# Interface mutations in a nanobody against a Phenylobacterium DUF2188 protein

## The starting design

The starting design was a 115-residue nanobody (VHH) modelled against a helix and the neighbouring strands of a DUF2188 domain-containing protein from Phenylobacterium. All structures and binding effects were computed, and none was measured experimentally.

Target sequence: MSALIHFIVARSRHGWAVNVEADLLSEHADVREAREEAAMLAEATKRAGYASRFVDLSCEPPRDVEA

Starting nanobody sequence: QVQLQESGGGLVQAGGSLRLSCAASGSIHDSDLITWYRQAPGKQREWVATMPNGDKLYYASSVEGRFTLSRDNAKNTVYLQMNSLKPEDTAVYYCNLMEEAEHYWGQGTQVTVSS

This is the structural model for those sequences.
């Protein structure tokens, strides 16, 4: 059994964060770059044999995502 | 715990090439993903390229066509061949190994591209 792995794009203090579950992987000034990364990581994860989803929160109102 | 060590960084003129290595302390399995990230001074860490098991490789649009991933399974090593380097490629380059949702980072290798 494999867990469903989420790659998440969300607004952050420094731009647009890409997370895997709760862990920060990267941040980008341009949301298009964050979406590109998260989509490609989700696809790569599926090719490695895991269930995976890209979750794009960039279309929602900004939230405070600081830890 | 898996340990990763990057190497191959250095100083190079614009238009030049470097090959980075990411060596793992144990075997890299078919279910593992190796990803390169980079962080320039004063900027946040950004994604560069991802190598899952299989023949599909993934690149950030900023490096596509210039950077190439490859793997030597006998050495448990993944390579990032960087061609046509630009000053904006200057950064510390990190490799990340992901197994399910667990992930491990190397210490990084400095790449400096002068004009």
């Amino acid at each position: 059994m494999s867990a469903l792995i989420h790659f998440i794009v969300a607004r952050s203090r420094h731009g647009w964060a890409v997370n895997v579950e709760a862990d920060l992987l990267s941040e980008h000034a341009d949301v298009r770059e964050a979406r590109e990364e998260a989509a490609m990581l989700a696809e790569a994860t599926k090719r490695a044999g895991y269930a995976s989803r890209f979750v794009d929160l960039s279309c929602e109102p900004p939230r405070d995502v600081e830890a | 715990q898996v340990q990763l060590q990057e190497s191959g960084g250095g100083l190079v003129q614009a238009g030049g090439s470097l090959r980075l290595s990411c060596a793992a302390s144990g075997s890299i399995h078919d279910s593992d993903l190796i990803t390169w990230y980079r962080q320039a001074p004063g900027k946040q860490r950004e994604w560069v390229a991802t190598m899952p098991n299989g023949d599909k490789l993934y690149y950030a649009s900023s490096v596509e066509g210039r950077f190439t991933l490859s793997r030597d399974n006998a050495k448990n090593t993944v390579y990032l061949q960087m061609n046509s380097l630009k000053p904006e490629d200057t950064a510390v380059y990190y490799c990340n190994l992901m197994e399910e949702a667990e992930h491990y980072w190397g210490q990084g290798t400095q790449v400096t591209v002068s004009s």

Residues were numbered sequentially along each chain, without an antibody numbering scheme. The nanobody's framework supplied much of the interface. Its Arg45 hydrogen-bonded to the backbone of the target strand at Leu24, Leu25 and Glu27. Binder Tyr37 lay against that strand and hydrogen-bonded to target Glu37, while binder Trp47 covered Glu36, Glu37 and Met40 on the target helix.

Farther along, the helix met the binder's Leu33 in CDR1 and Thr50, Pro52, Lys56 and Tyr58 in CDR2. Binder Ser31 and Glu100 both engaged Tyr50 in a target loop. In CDR3, binder Met98 rested on target Phe7 and Val20, and binder His103 hydrogen-bonded to target Asp23. Each mutant was made from, and compared with, the best design at that point, called the working design.

## CDR1 and CDR3 beside the target loops

The model suggested that Ser31→Asp with Ala101→Gln left affinity lower than before. In CDR1, Ser31 had lain against target Tyr50 and hydrogen-bonded to it, while Ala101 in CDR3 had only grazed target Ile5, Glu21 and Asp23. The mutant could not be placed reliably on the target. Either the new charge or the longer side chain may have been responsible, but their effects could not be separated.

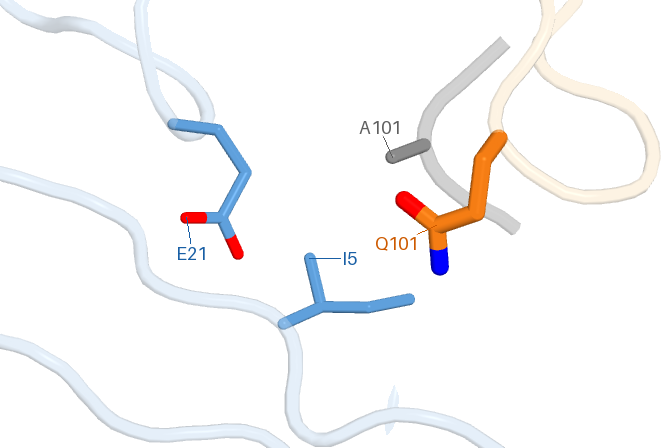
Ala101→Gln overlaid on the earlier design's pose, with the old side chain in gray, the new one in orange and target Ile5 and Glu21 in blue. These views use one predicted model apiece and draw its polar contacts as dashes; some don't hold up in repeat predictions, and the text doesn't count them.

## CDR1 and CDR2 along the target helix

When Pro52→Leu was put into the binder, predicted affinity fell sharply. Pro52 in CDR2 had rested on target Ala44, and no dependable binding geometry emerged for the mutant. In this sequence background, the loop may have been unable to accommodate a larger, more flexible residue.

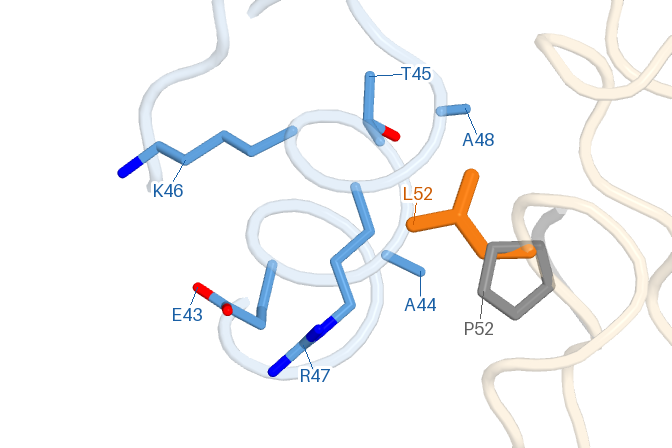
Pro52→Leu overlaid on the earlier design's pose, beside target residues Glu43 to Ala48.

Once Leu33→Gly was made, the modelled interaction was severely undermined. Leu33 in CDR1 had covered target Ala44 and Thr45, and without it the nanobody's placement became uncertain. Glycine has no side chain, so it probably left this patch of helix uncovered and may also have loosened the binder's backbone.

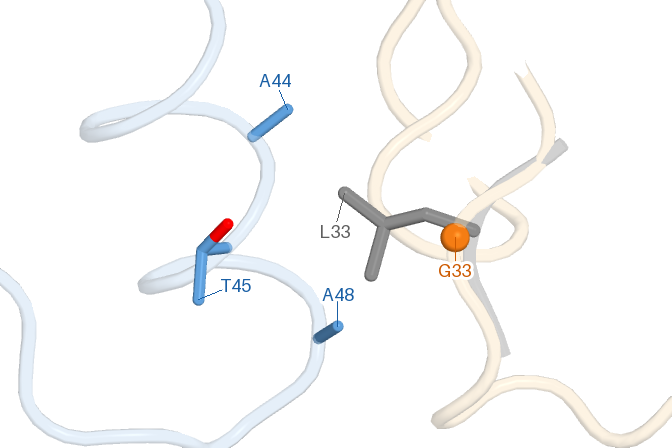
Leu33→Gly overlaid on the earlier design's pose, beside target Ala44, Thr45 and Ala48.

As a variant of the working design, the Lys56→Tyr mutant was predicted to be a stronger binder. Both the old and the new CDR2 side chain lay against target Arg47. Lysine had put one positive charge beside another, whereas tyrosine offered a neutral ring of the kind that often pairs well with arginine. This plausibly outweighed the loss of a backbone hydrogen bond from binder Glu100 to target Tyr50. The mutation was carried forward.

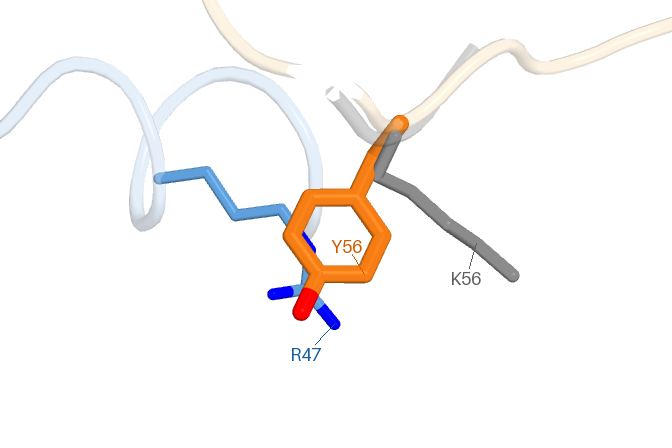
Lys56→Tyr beside target Arg47.

The model indicated that Tyr58→Met left affinity far lower than before. Tyr58 in CDR2 had spanned target Met40, Glu43 and Ala44 and hydrogen-bonded to target Arg47. The mutant had no well-defined complex. Methionine is hydrophobic but lacks both the flat ring and the hydroxyl, and probably could not reproduce those contacts.

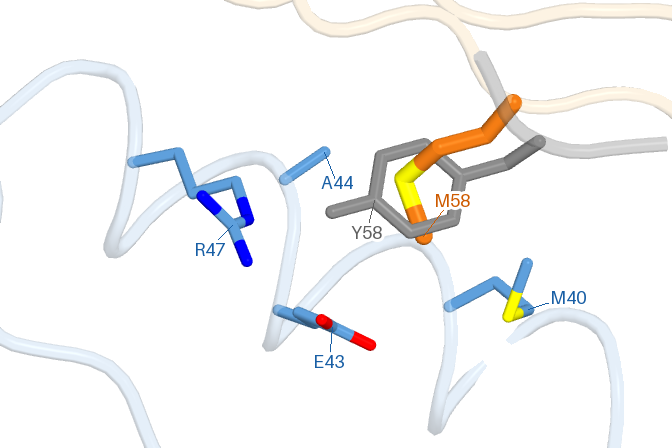
Tyr58→Met beside target Met40, Glu43, Ala44 and Arg47.

With Tyr56→Trp in the binder, computed affinity dropped steeply. Tyr56 had rested on target Arg47, but the tryptophan's contacts could not be established because its complex was uncertain. An aromatic ring alone was apparently insufficient, perhaps because the indole was too large or lacked a suitably placed polar oxygen.

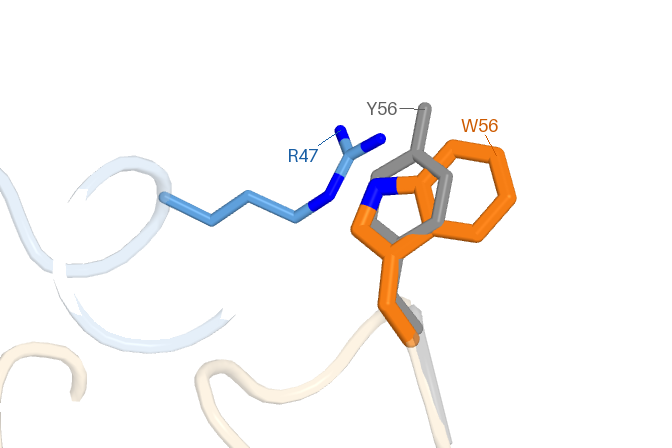
Tyr56→Trp overlaid on the earlier design's pose, beside target Arg47.

After Tyr58→Lys was made, the predicted interaction was greatly weakened. The mutation removed the ring that had covered target Met40, Glu43 and Ala44, and the model found no convincing alternative arrangement. Lysine might in principle have paired with Glu43, but it would also have replaced a hydrogen-bond partner of target Arg47 with a like charge.

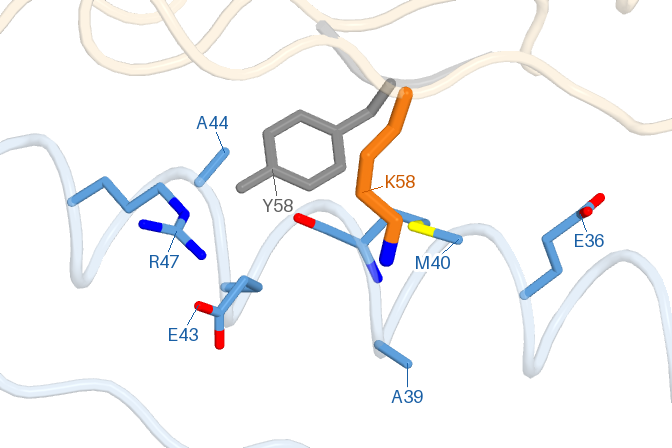
Tyr58→Lys overlaid on the earlier design's pose, near target Met40, Glu43, Ala44 and Arg47.

Relative to the working design, the Tyr56→Leu mutant was a much weaker binder in the prediction. It gave up the tyrosine's contact with target Arg47 and could not be positioned with any certainty. Leucine removes the original lysine's charge just as tyrosine does, so relief of repulsion seemed unlikely to be the whole reason for the tyrosine's advantage.

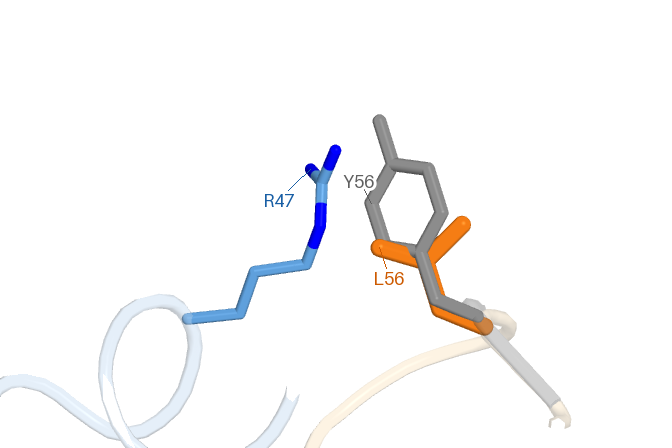
Tyr56→Leu beside target Arg47.

The model suggested that Leu33→Phe lowered affinity. Phenylalanine kept the contacts with target Ala44 and Thr45 and also reached target Leu41. However, binder Thr50 lost its own contact with Leu41, and binder Tyr58 came away from target Glu43 and Ala44. The larger ring appeared to gain its contact at its neighbours' expense, and Leu33 was retained.

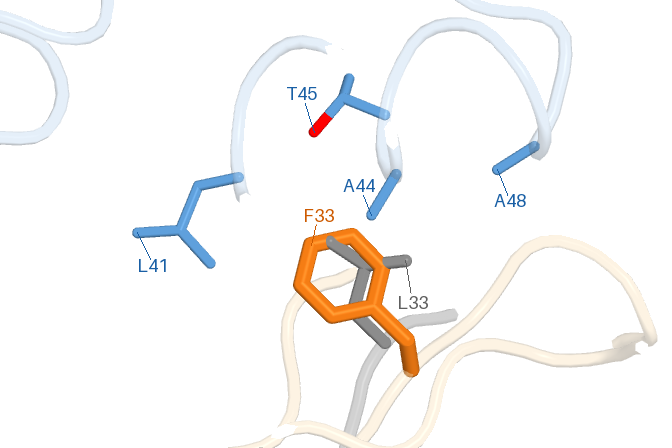
Leu33→Phe beside target Leu41, Ala44, Thr45 and Ala48.

When Pro52→Leu was put into the binder again, now alongside Tyr56, predicted affinity rose. Where proline had touched target Ala44, leucine reached target Arg47 and Ala48, a turn farther along the helix, although binder Ser31 lost a hydrogen bond to target Tyr50. This mutant differed from the earlier Pro52→Leu mutant only at position 56, so the effect of leucine depended on that neighbour. Tyr56 may have held Arg47 where leucine could lie against its nonpolar stem. Leu52 joined the working design.

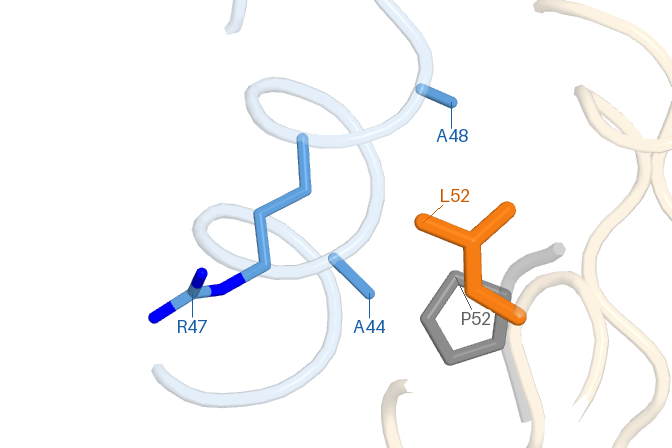
Pro52→Leu beside target Ala44, Arg47 and Ala48.

## The CDR loops across the target's strands, helix and Tyr50 loop

Once Glu100→Gly and His103→Pro were made together in CDR3, the modelled interaction was strengthened. Glu100 had touched target Ser2, Ile5 and Tyr50, whereas Gly100 made a backbone hydrogen bond to Tyr50. Pro103 gave up the histidine's hydrogen bond to target Asp23 but lay against both that residue and target Val20. Contacts from binder Ser31 to target Tyr50 and from binder Met98 to target Leu25 were lost. Glycine's freedom and proline's rigidity may together have favored a better-fitting loop, but neither was tested alone. Both were carried forward.

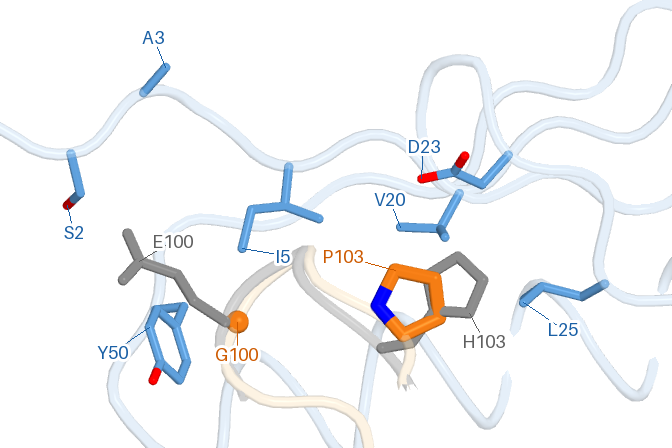
Glu100→Gly and His103→Pro near target Ser2, Ile5, Val20, Asp23, Leu25 and Tyr50.

The mutant combining Tyr56→Asn and Ala101→Pro was predicted to bind about as well as the working design. By this stage Tyr56 both touched and hydrogen-bonded to target Arg47, and asparagine kept the hydrogen bond. Proline, like Ala101, rested on target Ile5. Binder Thr50 shifted from target Leu41 to Met40, and binder Tyr58 lost its hydrogen bond to Arg47. A polar contact at position 56 may have sufficed in this background, but the pair was not adopted.

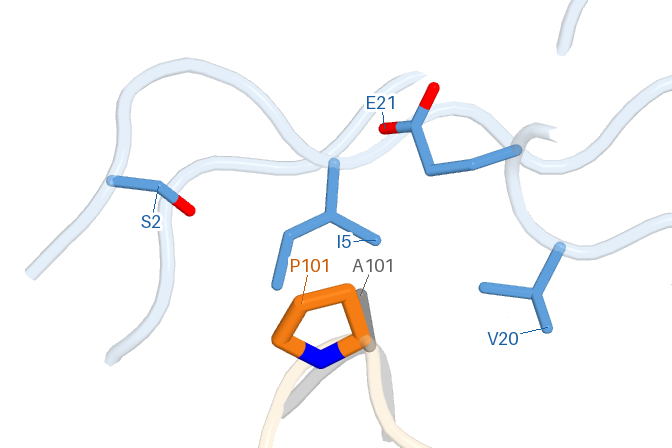
Ala101→Pro beside target Ser2, Ile5, Val20 and Glu21.

According to the model, Thr35→Pro with Ala101→Ser left affinity far lower than before. Thr35 in CDR1 had made only marginal contact with target Leu41, and Ala101 had lain against target Ile5. No reliable complex was obtained. Proline may have distorted the backbone near binder Leu33 and Tyr37, or polar serine may have suited Ile5 poorly, and the result did not distinguish the two.

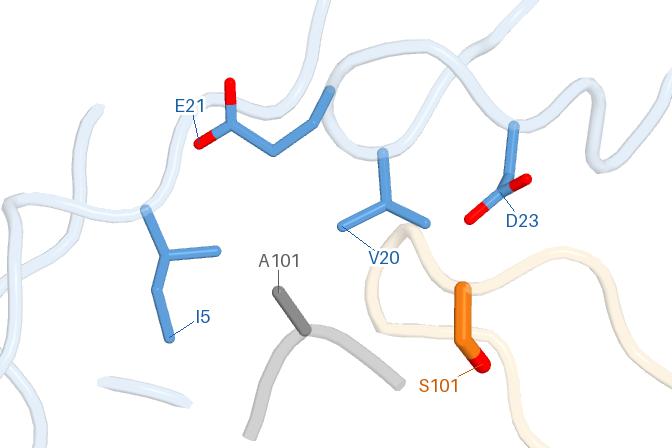
Ala101→Ser overlaid on the earlier design's pose, beside target Ile5, Val20, Glu21 and Asp23.

When Leu52→Phe was introduced, computed affinity fell a long way. Phenylalanine met the same target residues as leucine, Arg47 and Ala48, while binder Gly100 lost its backbone hydrogen bond to target Tyr50. The rigid ring may have fitted less comfortably, but the contacts did not explain so large a fall.

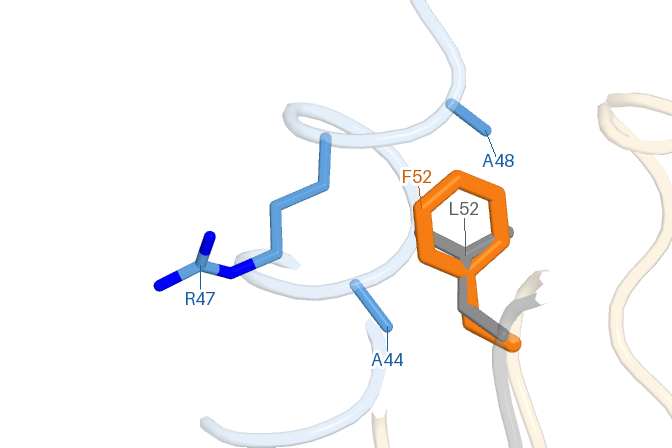
Leu52→Phe beside target Ala44, Arg47 and Ala48.

Once Ala101→Pro was made on its own, the predicted interaction stayed at about the level of the working design. Contact with target Ile5 persisted, binder Thr50 again moved from target Leu41 to Met40, and binder Gly100 lost its hydrogen bond to target Tyr50. That bond therefore seemed dispensable here. The result also implied that Tyr56→Asn had been roughly neutral in the earlier pair. Ala101 was kept.

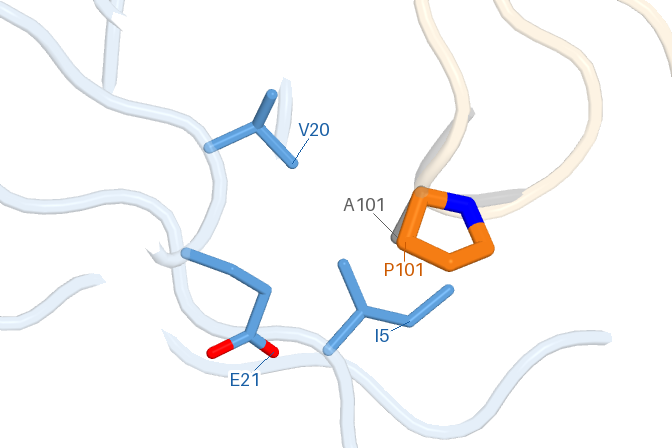
Ala101→Pro beside target Ile5, Val20 and Glu21.

As a variant of the working design, the Tyr58→Ile mutant was predicted to be a far weaker binder. Tyr58 had covered target Met40 and Ala44 and hydrogen-bonded to target Arg47, and the mutant had no trustworthy placement. Like methionine and lysine, isoleucine presumably could not supply a broad flat face and a hydrogen-bond acceptor together.

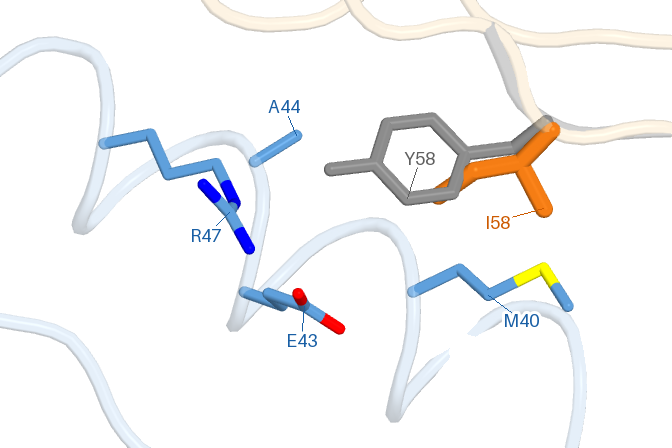
Tyr58→Ile overlaid on the earlier design's pose, beside target Met40, Glu43, Ala44 and Arg47.

The model suggested that Ser31→Asn left affinity about where it was. Ser31 by then only skimmed target Ala48 and Tyr50, whereas asparagine lay against both and hydrogen-bonded to Tyr50. The added contacts brought no evident benefit, possibly because they replaced similar interactions with water, and the mutation was not kept.

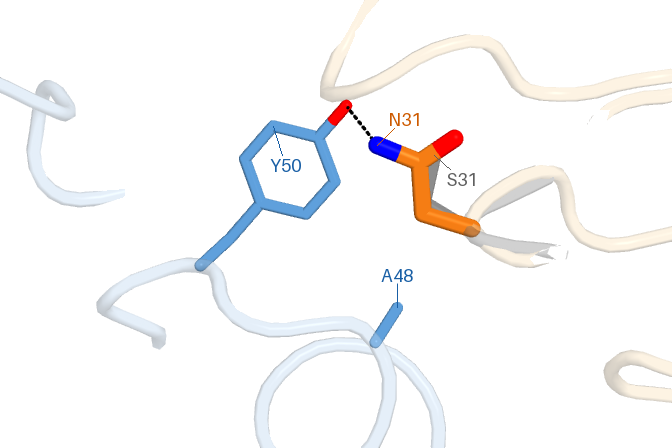
Ser31→Asn beside target Ala48 and Tyr50.

## The interface as a whole

The best design carried Pro52→Leu, Lys56→Tyr, Glu100→Gly and His103→Pro. It was predicted to bind far better than the starting design, and its interface was modelled with confidence.

Final nanobody sequence: QVQLQESGGGLVQAGGSLRLSCAASGSIHDSDLITWYRQAPGKQREWVATMLNGDYLYYASSVEGRFTLSRDNAKNTVYLQMNSLKPEDTAVYYCNLMEGAEPYWGQGTQVTVSS

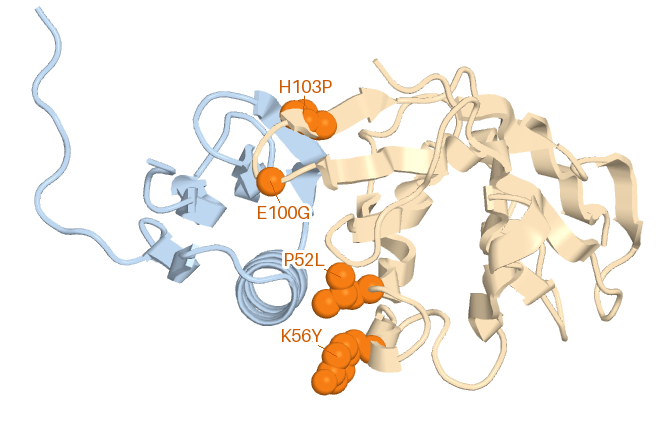
The whole final complex, with the target in pale blue, the binder in pale orange and the side chains that differ from the start as orange spheres.

The predictions favored a binder that covered the target helix with closely fitting side chains and surrounded target Arg47 with neutral partners. Binder position 58 called for tyrosine, since methionine, lysine and isoleucine were all highly unfavorable. Position 56 favored a side chain able to accept a hydrogen bond from Arg47, either tyrosine or, in the one background tested, asparagine, over lysine, leucine or tryptophan. Leucine suited position 33, where glycine seemed too small and phenylalanine too large. It also suited position 52, but only after Tyr56 had replaced lysine, and phenylalanine there was strongly disfavored.

In CDR3, the predictions favored Gly100 and Pro103 as a pair, with alanine or proline at position 101 against target Ile5. Binder Tyr37, Arg45, Trp47 and Met98 contacted the target in both the starting and final designs, although their importance was not tested by mutation. The combinations to avoid were Asp31 with Gln101 and Pro35 with Ser101. Extra contacts alone, as with binder Phe33 or Asn31, did not raise predicted affinity, and the predictions instead favored side chains that suited both the target surface and their neighbours in the binder.